# Mutating a minibinder against a regulator of nucleoside diphosphate kinase

The starting design is an 82-residue helical minibinder modelled against the regulator of nucleoside diphosphate kinase from Cyclobacteriaceae. All structures and binding outcomes here are computed, and none are measured.

Target sequence: MQEPIMVTTSIYDFIKDRIRRKRVTPAEEQLLTAELQTAKQVVSRELPENVVKVGSRVSIKDHTLGIEKEYHFVGMGKSKPSKGRYAIDSSIALATLGRKEGNVIDWTFDDSMRKIEILSVKNTV

Starting design: IERLARRLVRLLQRLDRLSRSDSADALRRFKAAKRRFDRLYRQYRAAVRRARRREGGTARVRQLEIIQRALAHEMKTIPLPQ

The two are predicted to dock like this:
């Protein structure tokens, strides 16, 4: 069994709300619903430094395409992909929230299943 | 077909770099690279269709289809240069 994601209650509720409001694809809904069933809810100070959260700068390897890319996950409405900023409700953010450095994830973007790996998580600044 | 996929990935990376560029000619270069991506992507799609007819249901063809969809998705996420 894959390790549960570790999220704050606010992020847990955020993900539940995205599902309830149909703001995710059907494939994303299935994946996120399963993740929430085993999610570990913690307070913010209990999140390890190597877990993806709001504000994280995350380096991700897409094994399907062979591309490495850095993402700075920011709050909703603050997306600016030309500056590397991606909103927390983006598919890549939803795929990686609450997961730790070194995790390999099978995730479906639209109808494209990809294998991604979290190479590094930086939560300082 | 694998060479064509690699060319498409390199064009994606170039398009991503151009999308972030402040260069005066970034938009022009982006549009040129995008036209090239679109041409090669059509060739890639045609090659995948041929492979599907010849050996459909194999792991190889499934992987080619996954790459096809991934390329399309990534292209949609790249903004035009400023």

The binder sits on the target through helices 1 and 3. In helix 1, V9 and Q13 rest on target I67, and D16 forms a salt bridge with target K69. Helix 3 lies across target L65 and the loop and strand spanning target F109 to R114. Beyond it, binder P79 meets the target loop at P81 and S82.

## 1. R20Q and E74P

Binder R20, in helix 1, lies near the like charge of target K69. E74, in helix 3, touches target L65 and pairs with target R114, close to the acidic target D62. The variant is predicted to bind worse than the starting design.

Q20 contacts target S82, while P74 only grazes target L65 and R114, and binder H73 loses its hydrogen bond to the latter. Proline removes a salt bridge and probably distorts the helix.

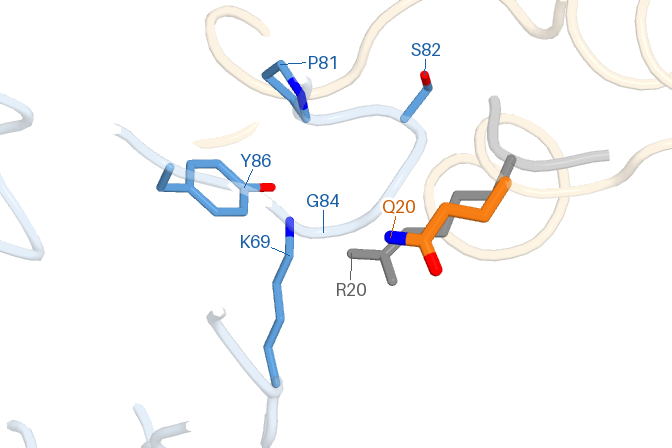
R20Q near target K69 and S82, with the old side chain in gray, the new one in orange and target residues in blue. Each close-up shows one of several predicted models, with close polar atoms joined by dashes; the description keeps to bonds found in a majority of the models.

## 2. Q13Y and R20M

Both mutations fall in helix 1, where Q13 rests on target I67 and R20 neighbors target K69. The calculation disfavors the pair.

Y13 keeps its contact and adds a hydrogen bond to the backbone of target E68, and M20 touches target S82. These contacts do not explain the loss. Removing the apparent repulsion at position 20 is again not enough to yield a gain.

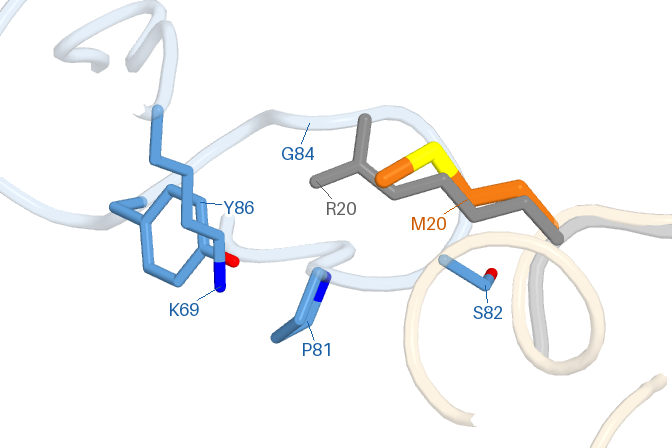
R20M beside target K69, P81 and S82.

## 3. R69K and A70P

In helix 3, binder R69 lies against target D111 and S112 and hydrogen-bonds to the D111 backbone. A70 touches target L65 and R114, and its backbone bonds to target S112. This variant underperforms in silico.

Binder K69 makes a salt bridge with target D111, and other ion pairs appear, but both backbone hydrogen bonds disappear. Their loss, or helix strain from proline, may outweigh the new pairs.

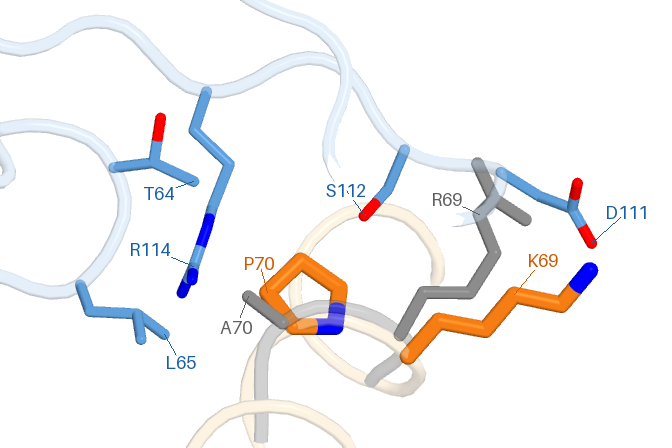
A70P and R69K with target L65, D111, S112 and R114.

## 4. L15M and E74F

Binder L15, in helix 1, has no stable target contact. E74 touches target L65 and sits between the opposite charges of target D62 and R114. The result is a better predicted binder and becomes the running best.

M15 stays off the interface. F74 packs against target L65, I67 and K69, while binder V9, L12 and D16 gain contacts with the same patch. Covering this greasy surface and removing an acid near target D62 probably repays the lost salt bridge, although M15 may also contribute.

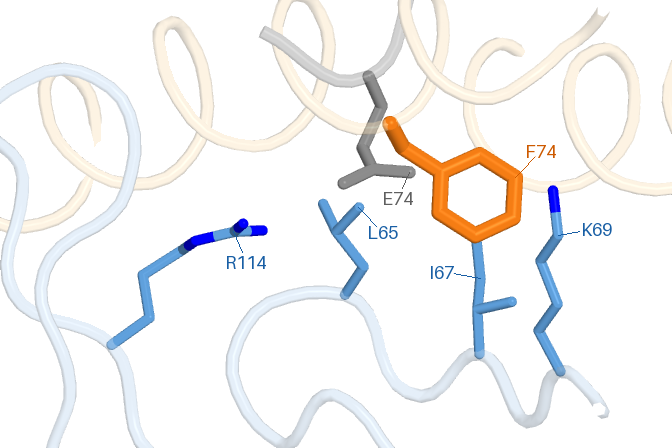
E74F among target L65, I67, K69 and R114.

## 5. A5F and K76R

Binder A5, early in helix 1, makes no lasting contact, and K76, in helix 3, pairs with target D110. Together the mutations are predicted to be beneficial, and both are carried forward.

F5 reaches target L65, which binder V9 no longer touches, and F74 loses contact with target K69. R76 keeps the salt bridge. Either the ring's nonpolar coverage or arginine's broader charged group could account for the gain.

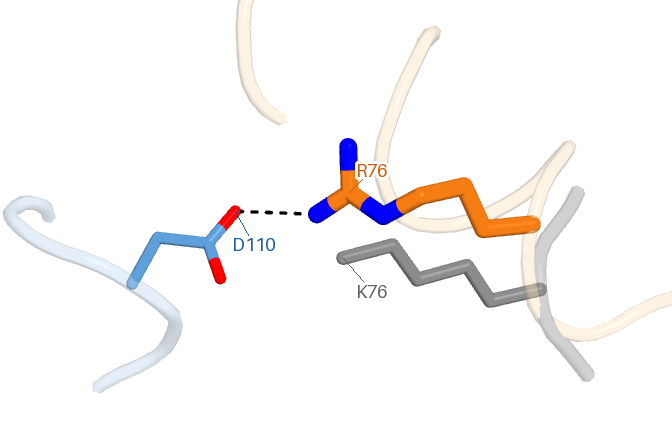
K76R next to target D110.

## 6. D16N and D22P

Binder D16 packs against target K69 and pairs with its charge, while the loop residue D22 brushes target K83. The variant is predicted to bind far worse than the running best.

N16 retains a hydrogen bond to target K69, and P22 has no stable contact. A neutral amide is probably a weak substitute for the carboxylate, though proline may also reshape the loop.

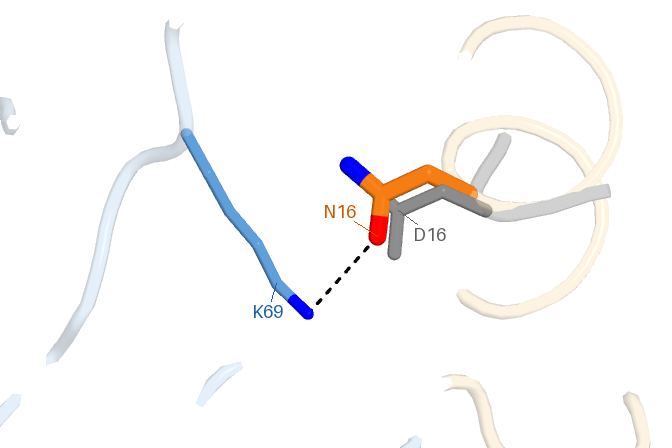
D16N facing target K69.

## 7. F5R and Q63M

Binder F5 lies on target L65, and Q63, in helix 3, is off the interface. The combination is a poorer predicted binder.

R5 scarcely reaches the leucine, and M63 finds no partner. A charged side chain is likely a poor fit at this nonpolar edge.

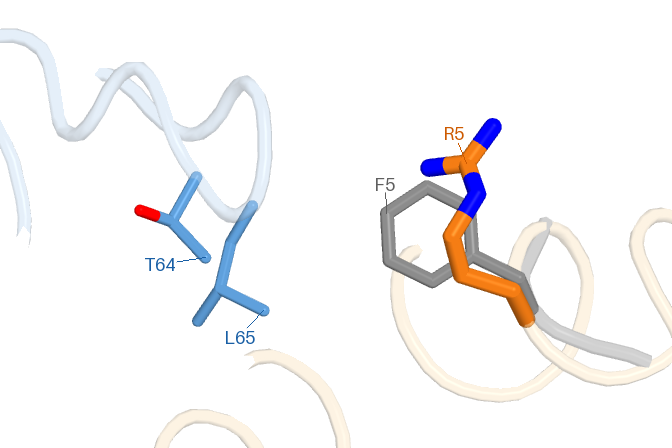
F5R near target T64 and L65.

## 8. D22T and R76M

Binder D22 lightly touches target K83, and R76 forms the salt bridge with target D110. These mutations are predicted to be deleterious.

Neither new residue holds a target contact. Binder R69 picks up target F109, but this apparently does not make up for the missing ion pair.

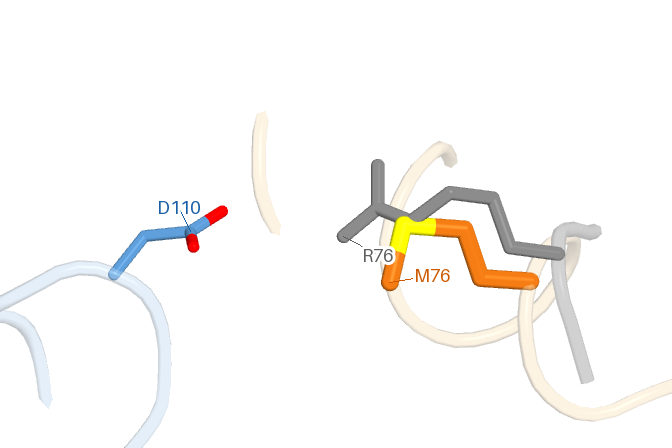
R76M with target D110.

## 9. L12Y and F74Y

Binder L12, in helix 1, rests on target I67, and F74 covers target L65 and I67. The double tyrosine variant is strongly disfavored by the calculation.

Y12 hydrogen-bonds to target K69 and Y74 to target D62. However, binder V9 comes off target I67, and D16 no longer packs against target K69. The larger, more polar side chains may crowd a closely fitted patch.

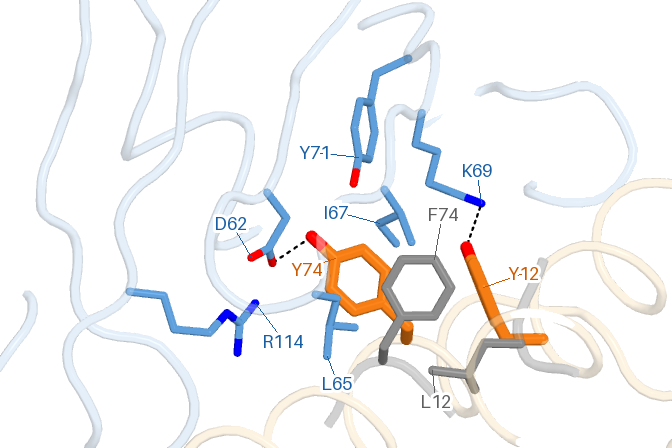
F74Y and L12Y around target D62, L65, I67 and K69.

## 10. S19G and R76I

Binder S19, in helix 1, skims target S82, while R76 pairs with target D110. The variant underperforms the running best in silico.

G19 remains marginal, and I76 has no stable contact. Binder F74 and T77 gain contacts with target K69, yet losing the charge at 76 again accompanies a decline. Glycine may also loosen helix 1.

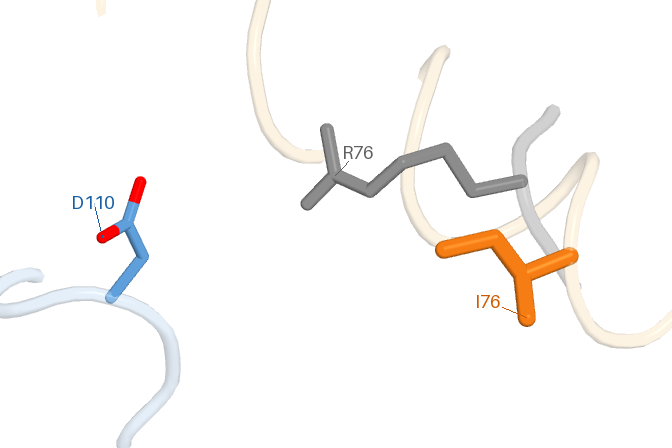
R76I beside target D110.

## 11. L71M and F74E

In helix 3, binder L71 and F74 both touch target L65, and F74 extends to target I67. The variant, which restores the original glutamate, is predicted to bind worse.

M71 has only a glancing contact. E74 pairs with target K69 and R114, but leaves target I67 and again sits near target D62. Along with variant 4, this suggests that nonpolar packing matters more here than salt bridges.

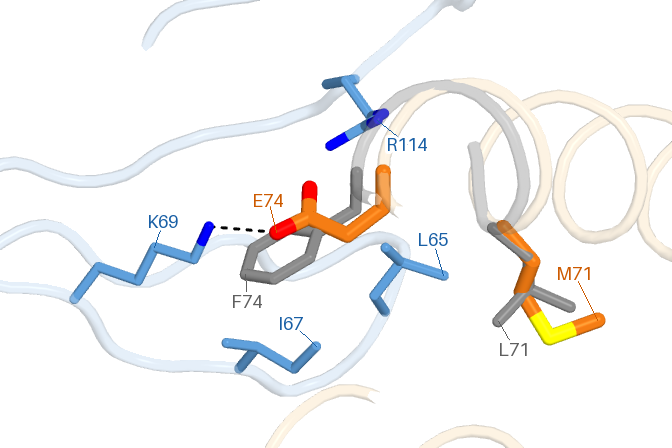
F74E and L71M with target L65, I67, K69 and R114.

## 12. F5M and I66N

Binder F5 contacts target L65, while I66, in helix 3, only brushes target T64, F109 and M113. This pair outperforms the running best in silico and replaces it.

M5 makes just a light contact with target T64. N66 packs on target M113 and hydrogen-bonds to its backbone, and binder R69 regains contact with target S112. A short amide suits an exposed strand backbone, making N66 the likelier source of the gain, though it is not tested alone.

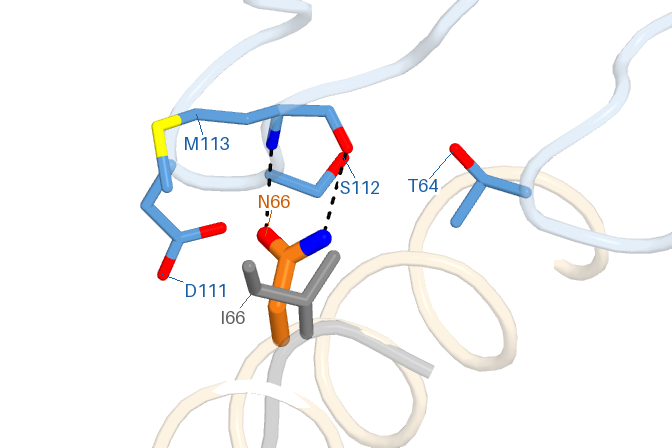
I66N alongside target T64, S112 and M113.

## 13. S19G and A70Q

Binder S19 is barely in reach of target S82, and A70 sits against target L65 and R114. The variant is a much poorer predicted binder.

G19 changes little at the interface. Q70 adds contact with target T64 and a hydrogen bond to the target M113 backbone, but binder R69 leaves target S112. The longer side chain may disturb the seating of helix 3.

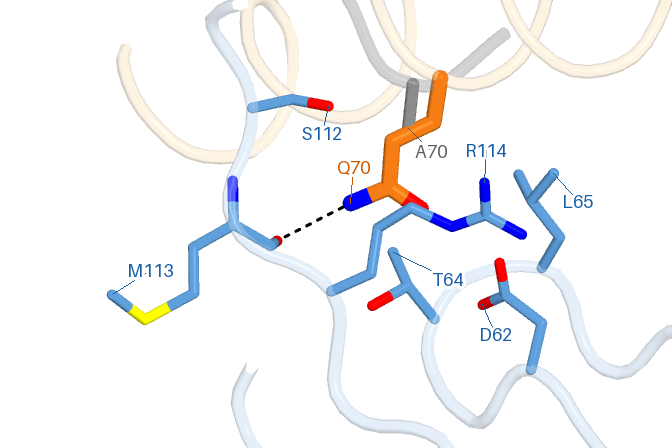
A70Q amid target T64, L65, M113 and R114.

## 14. M5Q and A70S

Binder M5 grazes target T64, and A70 packs against target L65 and R114. The calculation disfavors this combination.

Q5 is equally peripheral. S70 keeps alanine's contacts and gains a backbone hydrogen bond to target R114. The contacts offer no clear explanation, although both replacements add polarity near a nonpolar patch.

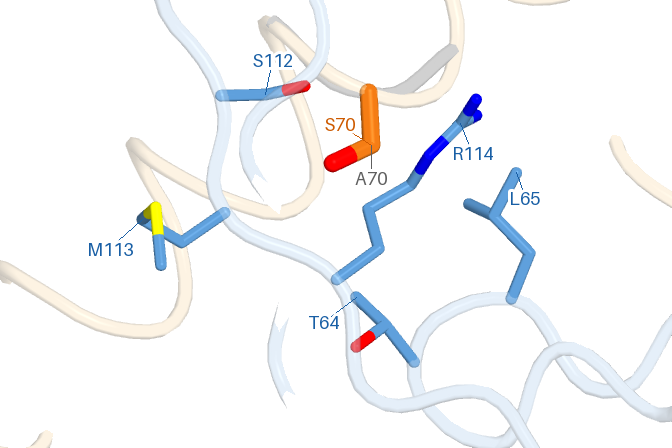
A70S with target L65 and R114.

## 15. L12Y and F74P

Binder L12 and F74 share target I67, and F74 also covers target L65. The mutations are predicted to be strongly deleterious.

Y12 still touches target I67, but P74 loses all stable contact. Binder H73 releases target F109 and R114, and although N66 gains hydrogen bonds to target S112, R69 leaves it. Proline probably both uncovers the patch and deforms helix 3.

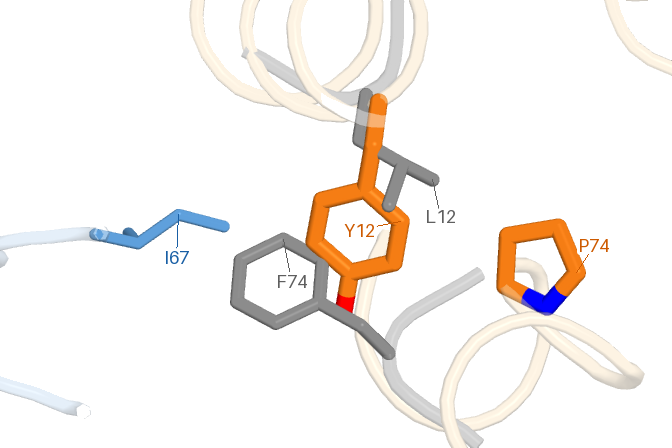
F74P and L12Y with target I67, the old binder laid onto the new pose.

## 16. N66R and F74W

Binder N66 bonds to the backbone of target M113, and F74 lies on target L65 and I67. This variant is predicted to bind much worse.

R66 loses the hydrogen bond and only skims target S112 and M113. W74 keeps its packing, but binder V9 and L12 come off target I67, and D16 stops packing on target K69. The larger ring may displace helix 1.

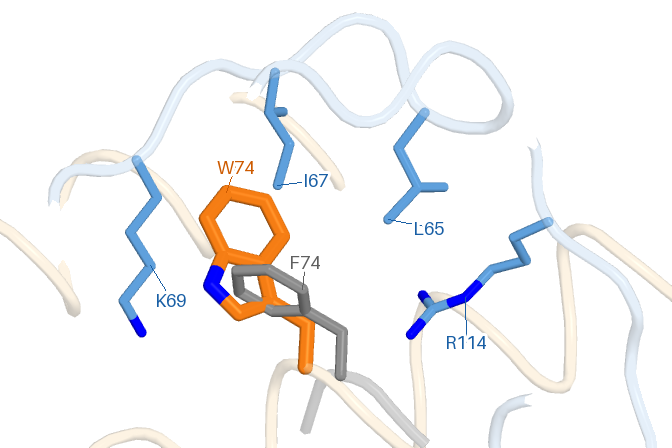
F74W against target L65, I67, K69 and R114.

## 17. N66A and A70G

Binder N66 holds target M113, while A70, one helical turn away, contacts target L65 and R114. The variant underperforms by a wide margin in silico.

A66 cannot make the side-chain hydrogen bond, G70 touches the target only faintly, and binder R69 leaves target S112. Both residues are probably too small to hold this face, and glycine also tends to weaken helices.

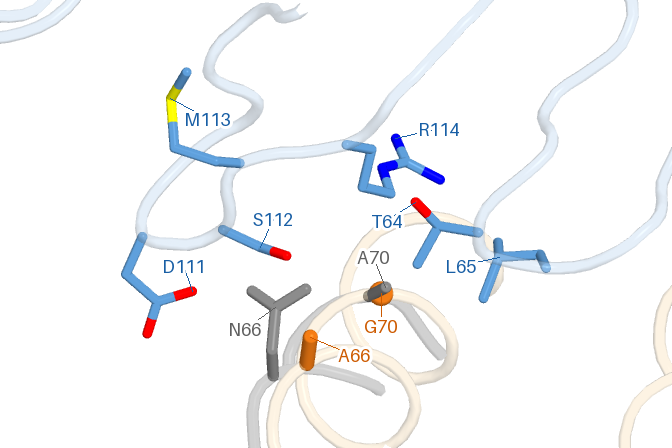
A70G and N66A near target L65, S112, M113 and R114.

## The best design

Variant 12 is the best overall. It carries A5M, L15M, I66N, E74F and K76R, has a confidently modelled interface, and is predicted to bind far better than the starting design.

Final design: IERLMRRLVRLLQRMDRLSRSDSADALRRFKAAKRRFDRLYRQYRAAVRRARRREGGTARVRQLENIQRALAHFMRTIPLPQ

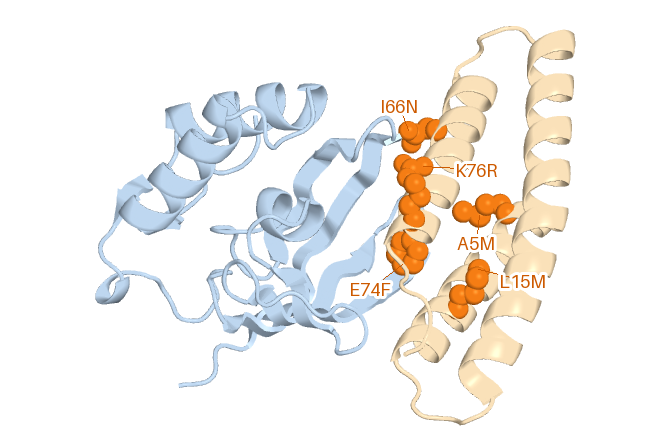
The final complex, with the target in pale blue, the binder in pale orange and side chains that differ from the start as orange spheres.

## What the predictions favor for this target

Because mutations come in pairs, preferences at single positions are inferences. The predictions favor close nonpolar coverage of target L65 and I67, centered on binder F74 and supported by V9, L12, Q13 and L71. Phenylalanine appears to have the right size and chemistry at 74, where variants with tyrosine, tryptophan, glutamate or proline fare worse. Binder position 70 favors alanine, which is small, nonpolar and helix-forming, and the peripheral position 5 seems to prefer a nonpolar side chain.

Around this core, the favored polar contacts are an acid at binder 16 for target K69, a base at 76 for target D110, and a short amide at 66 for the target M113 backbone. Binder R69 and H73 complete the hold on target F109 to R114.

The calculations argue against proline or glycine in the contacting helices, against neutralizing either flanking salt bridge, and against extra bulk at binder 12, 70 or 74. Added hydrogen bonds and ion pairs are not favored when they disturb the existing packing.